The target was an EthD domain-containing protein from the Sordariomycetes fungi, and the sequence used may represent a single domain of it.

Target sequence: MANTQPLIKFDVCIYKKDNIPEEEFFNWATKVYPEKATDVIKKYGIVKWTQTVQPAQFREPLRHALKNEMGRPGWSIPDYDLVATYWLRSLDDLKTLTTSPEWAALEEGALAISNPDKGHFVVGYETVQFENNI

Starting binder, an 83-residue helical miniprotein: SAKEASRAFDGLFEGLIVTLLQVGQAAGDNDAAKVEKYAGDLEALIGTYKDLKGKGMLTKKQQAQSEKLIKATAKAVEDYRNS

Here is the predicted structure of the unmutated complex.
Amino acid sequence: MANTQPLIKFDVCIYKKDNIPEEEFFNWATKVYPEKATDVIKKYGIVKWTQTVQPAQFREPLRHALKNEMGRPGWSIPDYDLVATYWLRSLDDLKTLTTSPEWAALEEGALAISNPDKGHFVVGYETVQFENNI
Amino acid sequence: SAKEASRAFDGLFEGLIVTLLQVGQAAGDNDAAKVEKYAGDLEALIGTYKDLKGKGMLTKKQQAQSEKLIKATAKAVEDYRNS
């Protein structure tokens, strides 16, 4: 593996609007939006892009277990519904993507279904420990 | 138009976010030349902010968001310069 620098992994954690059903939001995140966004994201040198949907059926039982059974009082399950993850060689590529006209058009569609007042960034360097074929 | 104003703000806001990250990265690398380059990028974005504000293209919420990011980015540059 001839990578002399680790990739930057950039996560955006996104909340759906309260009035949007979970299934509609997940269909948008994994089907509708990627049909429009994939070529734009590829054009700007992003190494990998994923959309991770987080259904309430995973969050609620685990939150209960953390509070009542596992003795982990400082641990929590967040309520965001989607993690959009971008692997970058450089923050310059992200800046070029996110300041582009194509990106602005994509973001207009997202405002109809996501809550623009909530979100989280997680940014760091990824070192791959191993990777199996799927 | 309202659509043009929204797009202009999005470009400004995204530019500020990534410039803040770039300053943080360059400072962590102790790369003074890159910190100064990104400080220049911040000055250009401040110019863009003032232009949009002067044209009435930013809501009060958008002005507050932009000013907070400008201040955070400027603080990151200043903290490096004083280290």
């Amino acid at each position: 593996m001839a990578n002399t620098q680790p990739l930057i992994k950039f996560d955006v954690c996104i909340y759906k609007k309260d009035n949007i059903p979970e299934e509609e939001f997940f269909n948008w995140a994994t089907k509708v939006y990627p049909e429009k966004a994939t070529d734009v994201i590829k054009k700007y040198g992003i190494v990998k892009w994923t959309q991770t949907v987080q259904p309430a059926q995973f969050r609620e039982p685990l939150r209960h277990a953390l509070k009542n059974e596992m003795g982990r009082p400082g641990w929590s399950i967040p309520d965001y519904d989607l993690v959009a993850t971008y692997w970058l060689r450089s923050l310059d590529d992200l800046k070029t993507l996110t300041t582009s006209p194509e990106w602005a058009a994509l973001e207009e569609g997202a405002l109809a279904i996501s809550n623009p007042d909530k979100g989280h960034f997680v940014v760091g360097y990824e070192t791959v420990q191993f990777e199996n074929n799927i | 138009s309202a659509k043009e104003a929204s797009r202009a703000f999005d470009g400004l806001f995204e530019g500020l976010i990534v410039t803040l990250l770039q300053v943080g990265q360059a400072a962590g690398d102790n790369d003074a030349a890159k910190v100064e380059k990104y400080a220049g990028d911040l000055e250009a974005l401040i110019g863009t902010y003032k232009d949009l504000k002067g044209k009435g293209m930013l809501t009060k919420k958008q002005q507050a968001q932009s000013e907070k990011l400008i201040k955070a980015t400027a603080k990151a540059v200043e903290d490096y310069r004083n280290s």

The site on the target combined a helical surface, running from L91 to L111, with strand residues I8, F10, F121, V123 and Y125 and loop residue D117. All structures and outcomes here came from computational prediction, and none was confirmed by experiment. Each round edited the parent sequence, meaning the best design up to that point.

## Round 1: E14H and Q22K

Both edits fell in the binder's first helix. E14 had rested on target T98, near the similarly charged E107, while Q22 had lain against target L91 and hydrogen-bonded to D92 and K95.

In the prediction, the variant looked like a worse binder than the parent sequence, and it was dropped. It could not be placed reliably on the target. A lysine beside target K95 may have been repelled, but neither edit was tested alone.

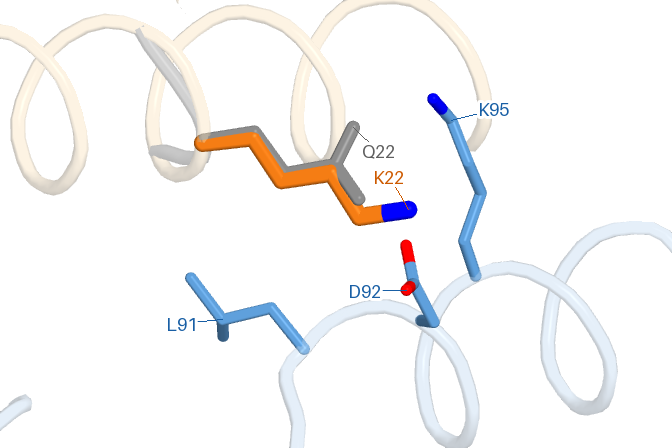
Q22K is shown with the variant laid onto the parent's pose, the old side chain in gray, the new one in orange, and target L91, D92 and K95 in blue. Throughout, dashed lines are the polar contacts of just the one model drawn; the description keeps to bonds found in a majority of the models.

## Round 2: K3D

K3D reversed a charge near the start of the first helix, where the lysine had only grazed target E108.

The edit was predicted to disfavor binding and was not kept. No trustworthy pose emerged, so repulsion between the new aspartate and E108 remained only a plausible explanation.

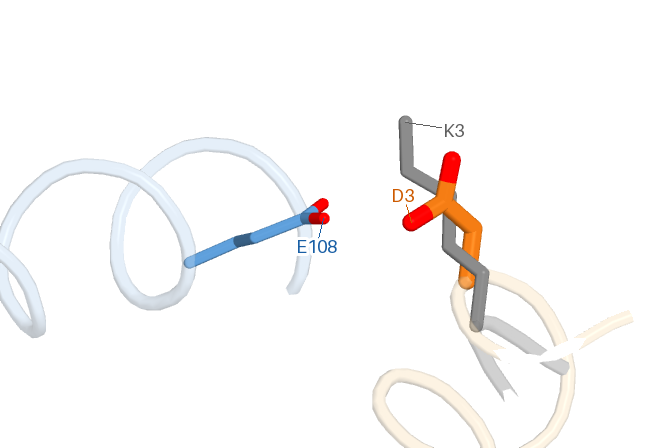
The binder's K3D edit is shown beside target E108.

## Round 3: E14T and Q22M

E14T shortened the binder side chain lying on target T98. Q22M replaced the glutamine that touched target L91 and hydrogen-bonded to D92 and K95.

Predicted affinity went down, and the parent sequence stood. The variant's position on the target was uncertain. Methionine could not have reproduced the amide's hydrogen bonds, although threonine, a relatively poor helix former, may also have contributed.

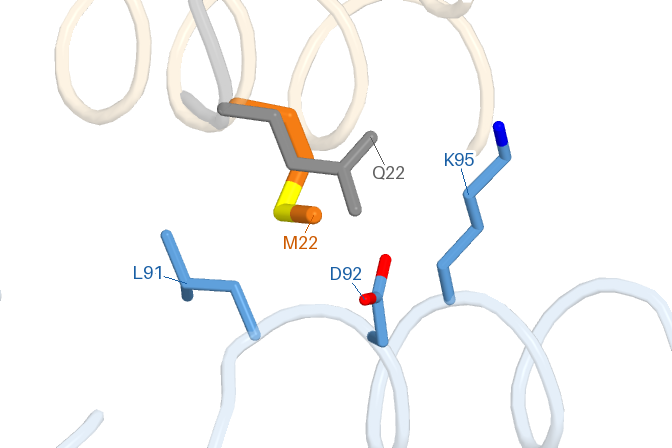
Q22M is shown with target L91, D92 and K95.

## Round 4: Y38E and D41L

These edits lay in the binder's second helix, where Y38 had brushed target D92 and D41 had formed a salt bridge with target K95.

The variant was modelled as a worse binder than the parent sequence and was set aside. It had no dependable pose. Placing an acid near D92 and removing a charge partner from K95 could each have hurt, and the round did not separate them.

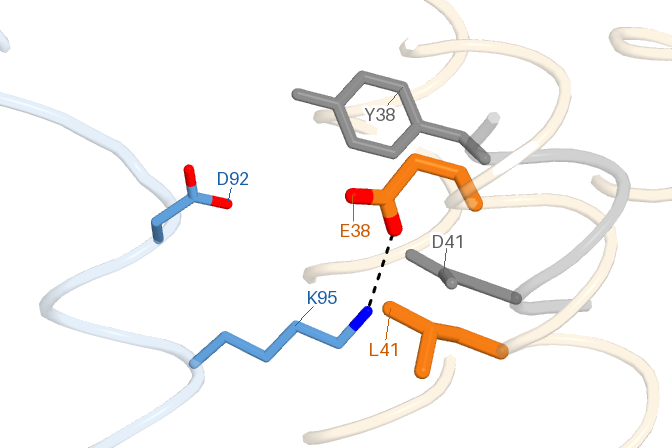
Y38E and D41L are shown with target D92 and K95.

## Round 5: I17L

I17L changed the branching of a first-helix side chain that sat against target F121.

The edit had a neutral influence on predicted binding, so isoleucine stayed. Leucine met the same aromatic ring, suggesting that aliphatic side chains of equal size did much the same job here.

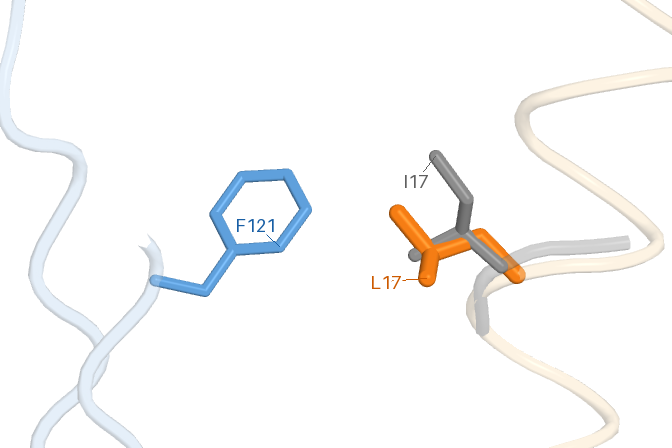
I17L is shown next to target F121.

## Round 6: I17F

I17F put an aromatic ring in place of the same isoleucine, whose contact had been target F121.

Computed affinity went up, and I17F entered the parent sequence. The phenylalanine kept F121 and also reached target F10, while binder E14 no longer sat close to target E107. The larger ring probably spanned a hydrophobic patch on the strands that isoleucine and leucine covered only partly.

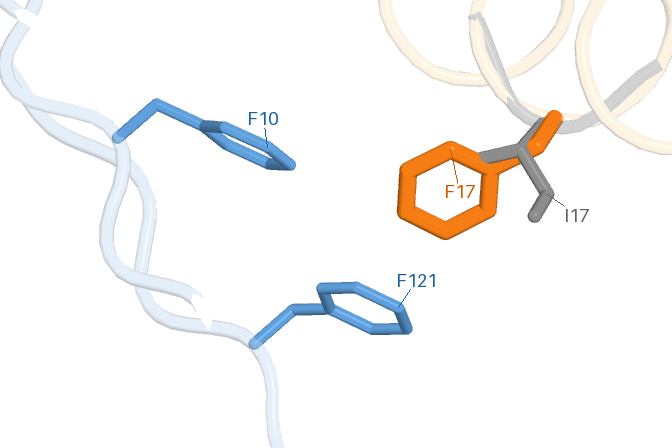
I17F is shown with target F10 and F121.

## Round 7: K3R

K3R exchanged one positive side chain for another. In the updated parent sequence, binder K3 formed a salt bridge with target E108.

The K3R variant looked like neither a better nor a worse binder in the prediction, and lysine was retained. Arginine made only glancing contact with E108, which implied that this particular salt bridge was worth little.

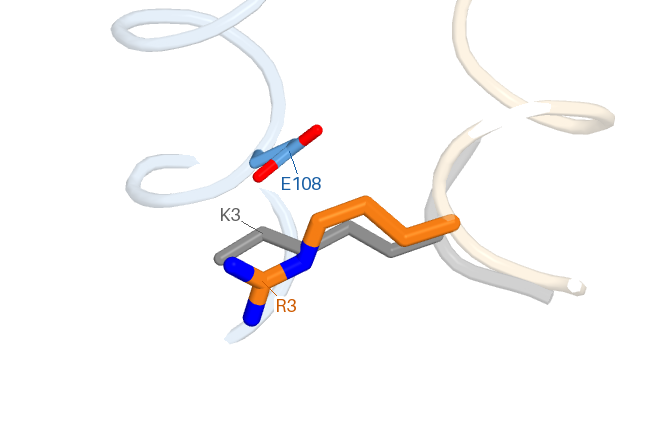
K3R is shown beside target E108.

## Round 8: Q22H

Q22H, made alone, replaced the binder glutamine that leaned on target L91 and hydrogen-bonded to D92 and K95.

The edit was predicted to disfavor binding strongly and was rejected. No reliable bound arrangement was found. Glutamine's flexible amide can donate to an aspartate while accepting from a lysine, and the histidine ring probably could not match that geometry. This also fitted the losses in the paired variants containing Q22K and Q22M.

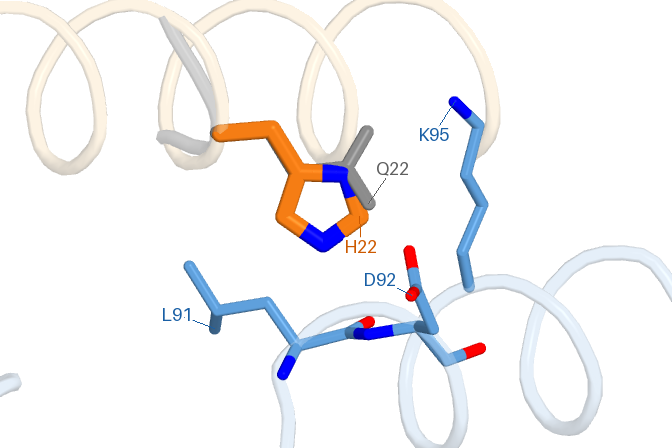
Q22H is shown with target L91, D92 and K95, the variant laid onto the parent's pose.

## Round 9: Q25E

Q25E turned an amide into an acid late in the first helix, where Q25 touched target L91 and hydrogen-bonded to Y125.

Predicted affinity stayed flat, and the edit was not carried forward. Glutamate preserved both interactions, so the position seemed to tolerate a negative charge on a side chain of similar shape.

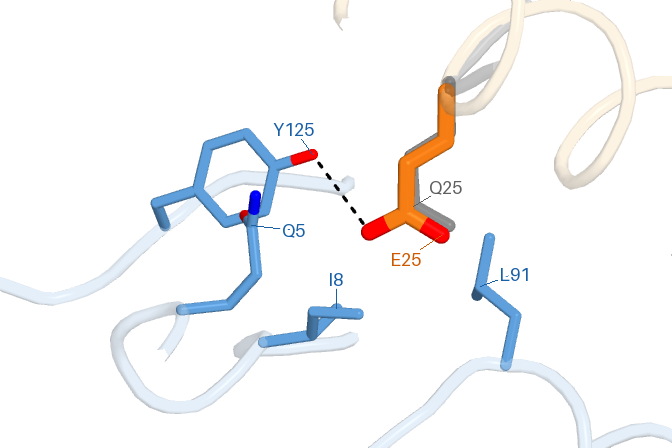
Q25E is shown among target Q5, I8, L91 and Y125.

## Round 10: E14N

E14N substituted a shorter, neutral side chain for the binder glutamate resting on target T98.

The E14N variant looked like a better binder in the model and became the parent sequence. Asparagine stayed against T98 and added a hydrogen bond to its backbone, although binder K3 lost its salt bridge to target E108. The backbone bond was the likeliest source of the gain, since the close approach to E107 had already disappeared with I17F.

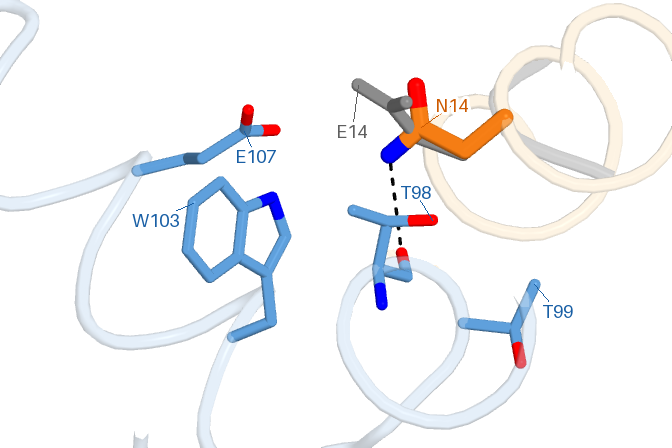
E14N is shown with target T98, T99, W103 and E107.

## Round 11: N14A and T19A

Both edits trimmed polar side chains in the first helix. N14 had touched target T98 and bonded to its backbone, and T19 had hydrogen-bonded to target K95.

Together they were predicted to disfavor binding heavily, and neither was kept. A14 still touched T98 but lacked the hydrogen bond, A19 had no consistent partner, and binder Q22 lost its bond to K95. The polar network appeared important, though the cost could not be divided between the edits.

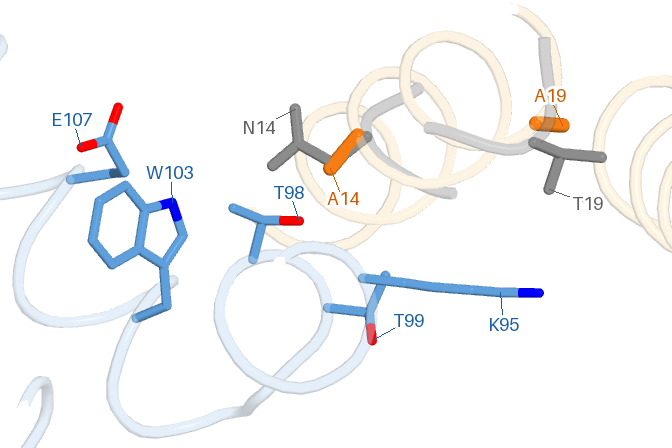
N14A and T19A are shown with target K95, T98, T99, W103 and E107.

## Round 12: D10R and G15L

D10R reversed a first-helix charge that had sat close to the likewise negative target E107. G15L added bulk where glycine had scarcely reached target K95 and T99.

Computed affinity held about level, leaving the parent sequence unchanged. R10 formed a salt bridge with E107, L15 settled against K95 and T99, and binder N14 gained a hydrogen bond to E107, while binder K3 came away from target E108. The contacts did not explain why these additions brought no benefit.

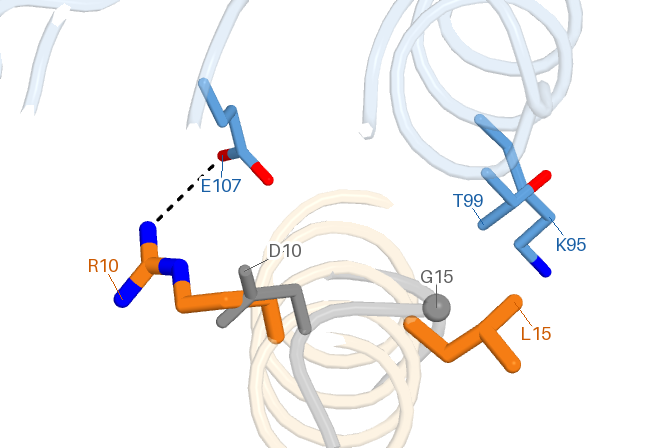
G15L and D10R are shown with target K95, T99 and E107.

## Round 13: K3H

K3H replaced the binder lysine, which by this point simply lay against target E108.

Its predicted influence on binding was neutral, and K3 remained. Histidine hydrogen-bonded to E108. With lysine, arginine and histidine all comparable and aspartate worse, avoiding a negative charge seemed to matter more here than making any specific contact.

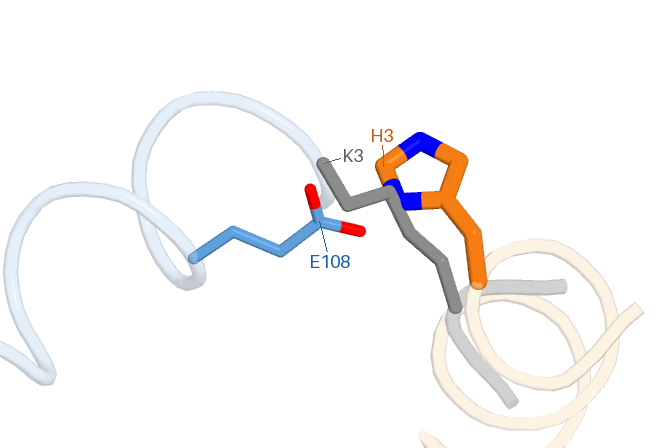
K3H is shown next to target E108.

## Round 14: F17L and D41E

F17L removed the binder ring that contacted target F10 and F121. D41E lengthened the second-helix acid paired with target K95.

Predicted affinity fell, and both edits were discarded. E41 maintained the salt bridge, whereas L17 kept F121 but lost F10. That pointed to F17L as the probable cause, in line with rounds 5 and 6, although D41E was never tested alone.

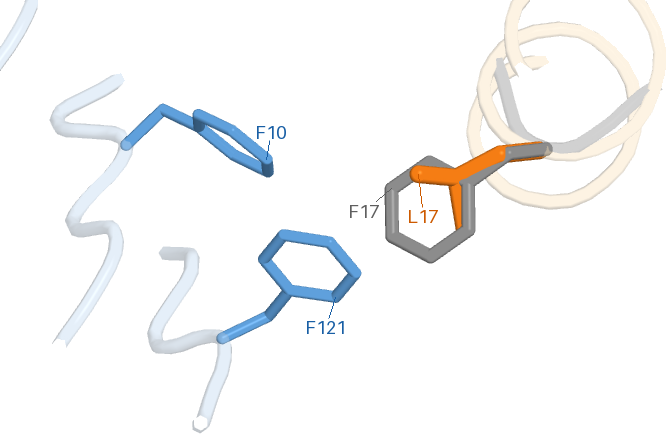
F17L is shown with target F10 and F121.

## Round 15: S6L and D10I

These edits placed hydrophobic side chains on successive turns of the first helix. S6 had made no lasting target contact, and D10 still sat near the like charge of target E107.

The variant looked like a far better binder in the prediction and became the parent sequence. L6 lay against target E108 and L111, and I10 against A104, E107 and E108. Binder R7 also gained contact with target A105, and N14 hydrogen-bonded to E107.

The pair probably covered nonpolar surface, including the carbon portions of the glutamates. Charge relief alone seemed insufficient, because the variant containing D10R had also removed the acid without improving.

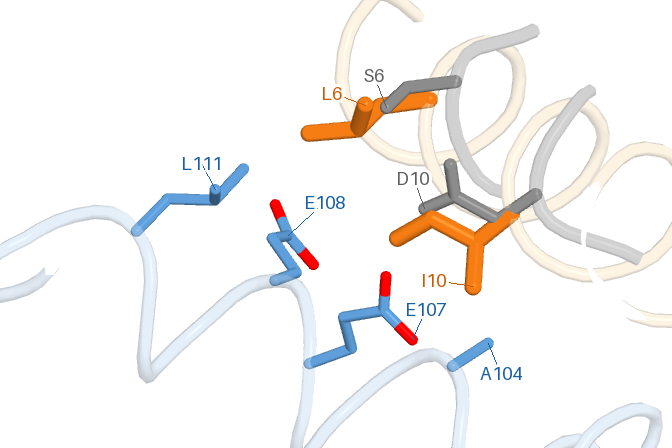
D10I and S6L are shown with target A104, E107, E108 and L111.

## Round 16: I10N

I10N put a neutral polar residue where the binder's isoleucine had covered target A104, E107 and E108.

The edit was predicted to disfavor binding, so I10 was retained. Asparagine only skimmed E107, and binder L6 lost its contacts with E108 and L111. Isoleucine therefore appeared both to supply its own packing and to help seat L6.

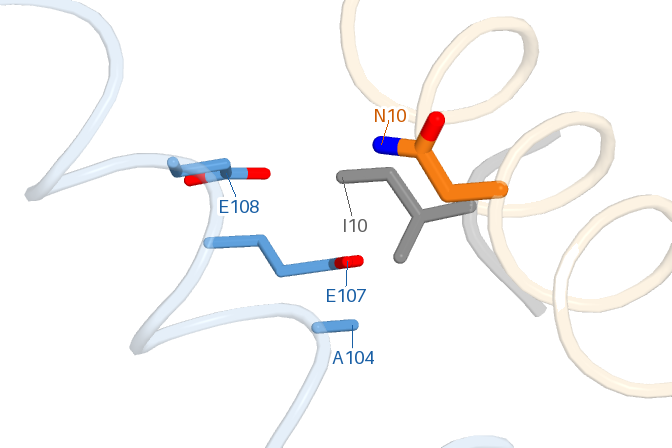
I10N is shown with target A104, E107 and E108.

## The resulting design

The best design was the round 15 variant, carrying S6L, D10I, E14N and I17F. It ranked far above the start in predicted binding, and its interface was modelled with confidence.

Final sequence: SAKEALRAFIGLFNGLFVTLLQVGQAAGDNDAAKVEKYAGDLEALIGTYKDLKGKGMLTKKQQAQSEKLIKATAKAVEDYRNS

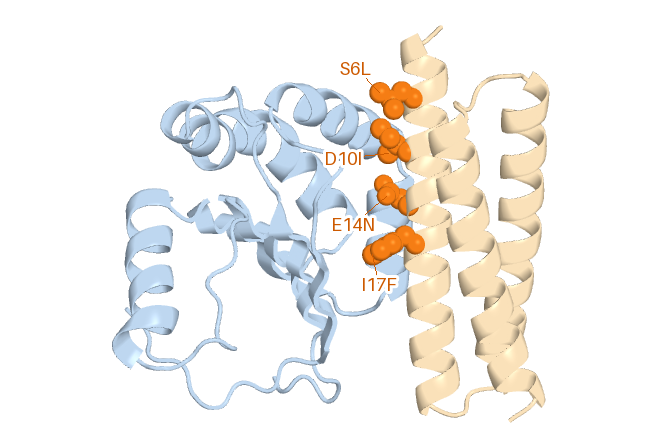
The whole final complex is shown with the target in pale blue, the binder in pale orange, and side chains that differ from the start as orange spheres.

## What the predictions favored

The binder's first helix carried most of the interface, and the predictions favored hydrophobic side chains in two regions. Phenylalanine at position 17 reached target F10 and F121, alongside the unedited V18 and L21 around target L91. Leucine at 6 and isoleucine at 10 covered the target helix from A104 to L111, with binder R7 forming a salt bridge to E108.

Elsewhere the predictions favored well-matched polar groups: asparagine at 14 for the backbone of target T98, glutamine at 22 for D92 and K95, and probably threonine at 19 and an acid at 41 for K95, though those two were only edited in pairs. Binder K61 paired with target D117 but was never varied. Position 25 accepted glutamine or glutamate, and position 3 accepted lysine, arginine or histidine.

The predictions argued against replacing Q22, shrinking F17, stripping the polar groups from 14 and 19 together, combining Y38E with D41L, or placing aspartate at 3 or asparagine at 10. Near target E107 and E108, they favored hydrophobic cover over an additional salt bridge.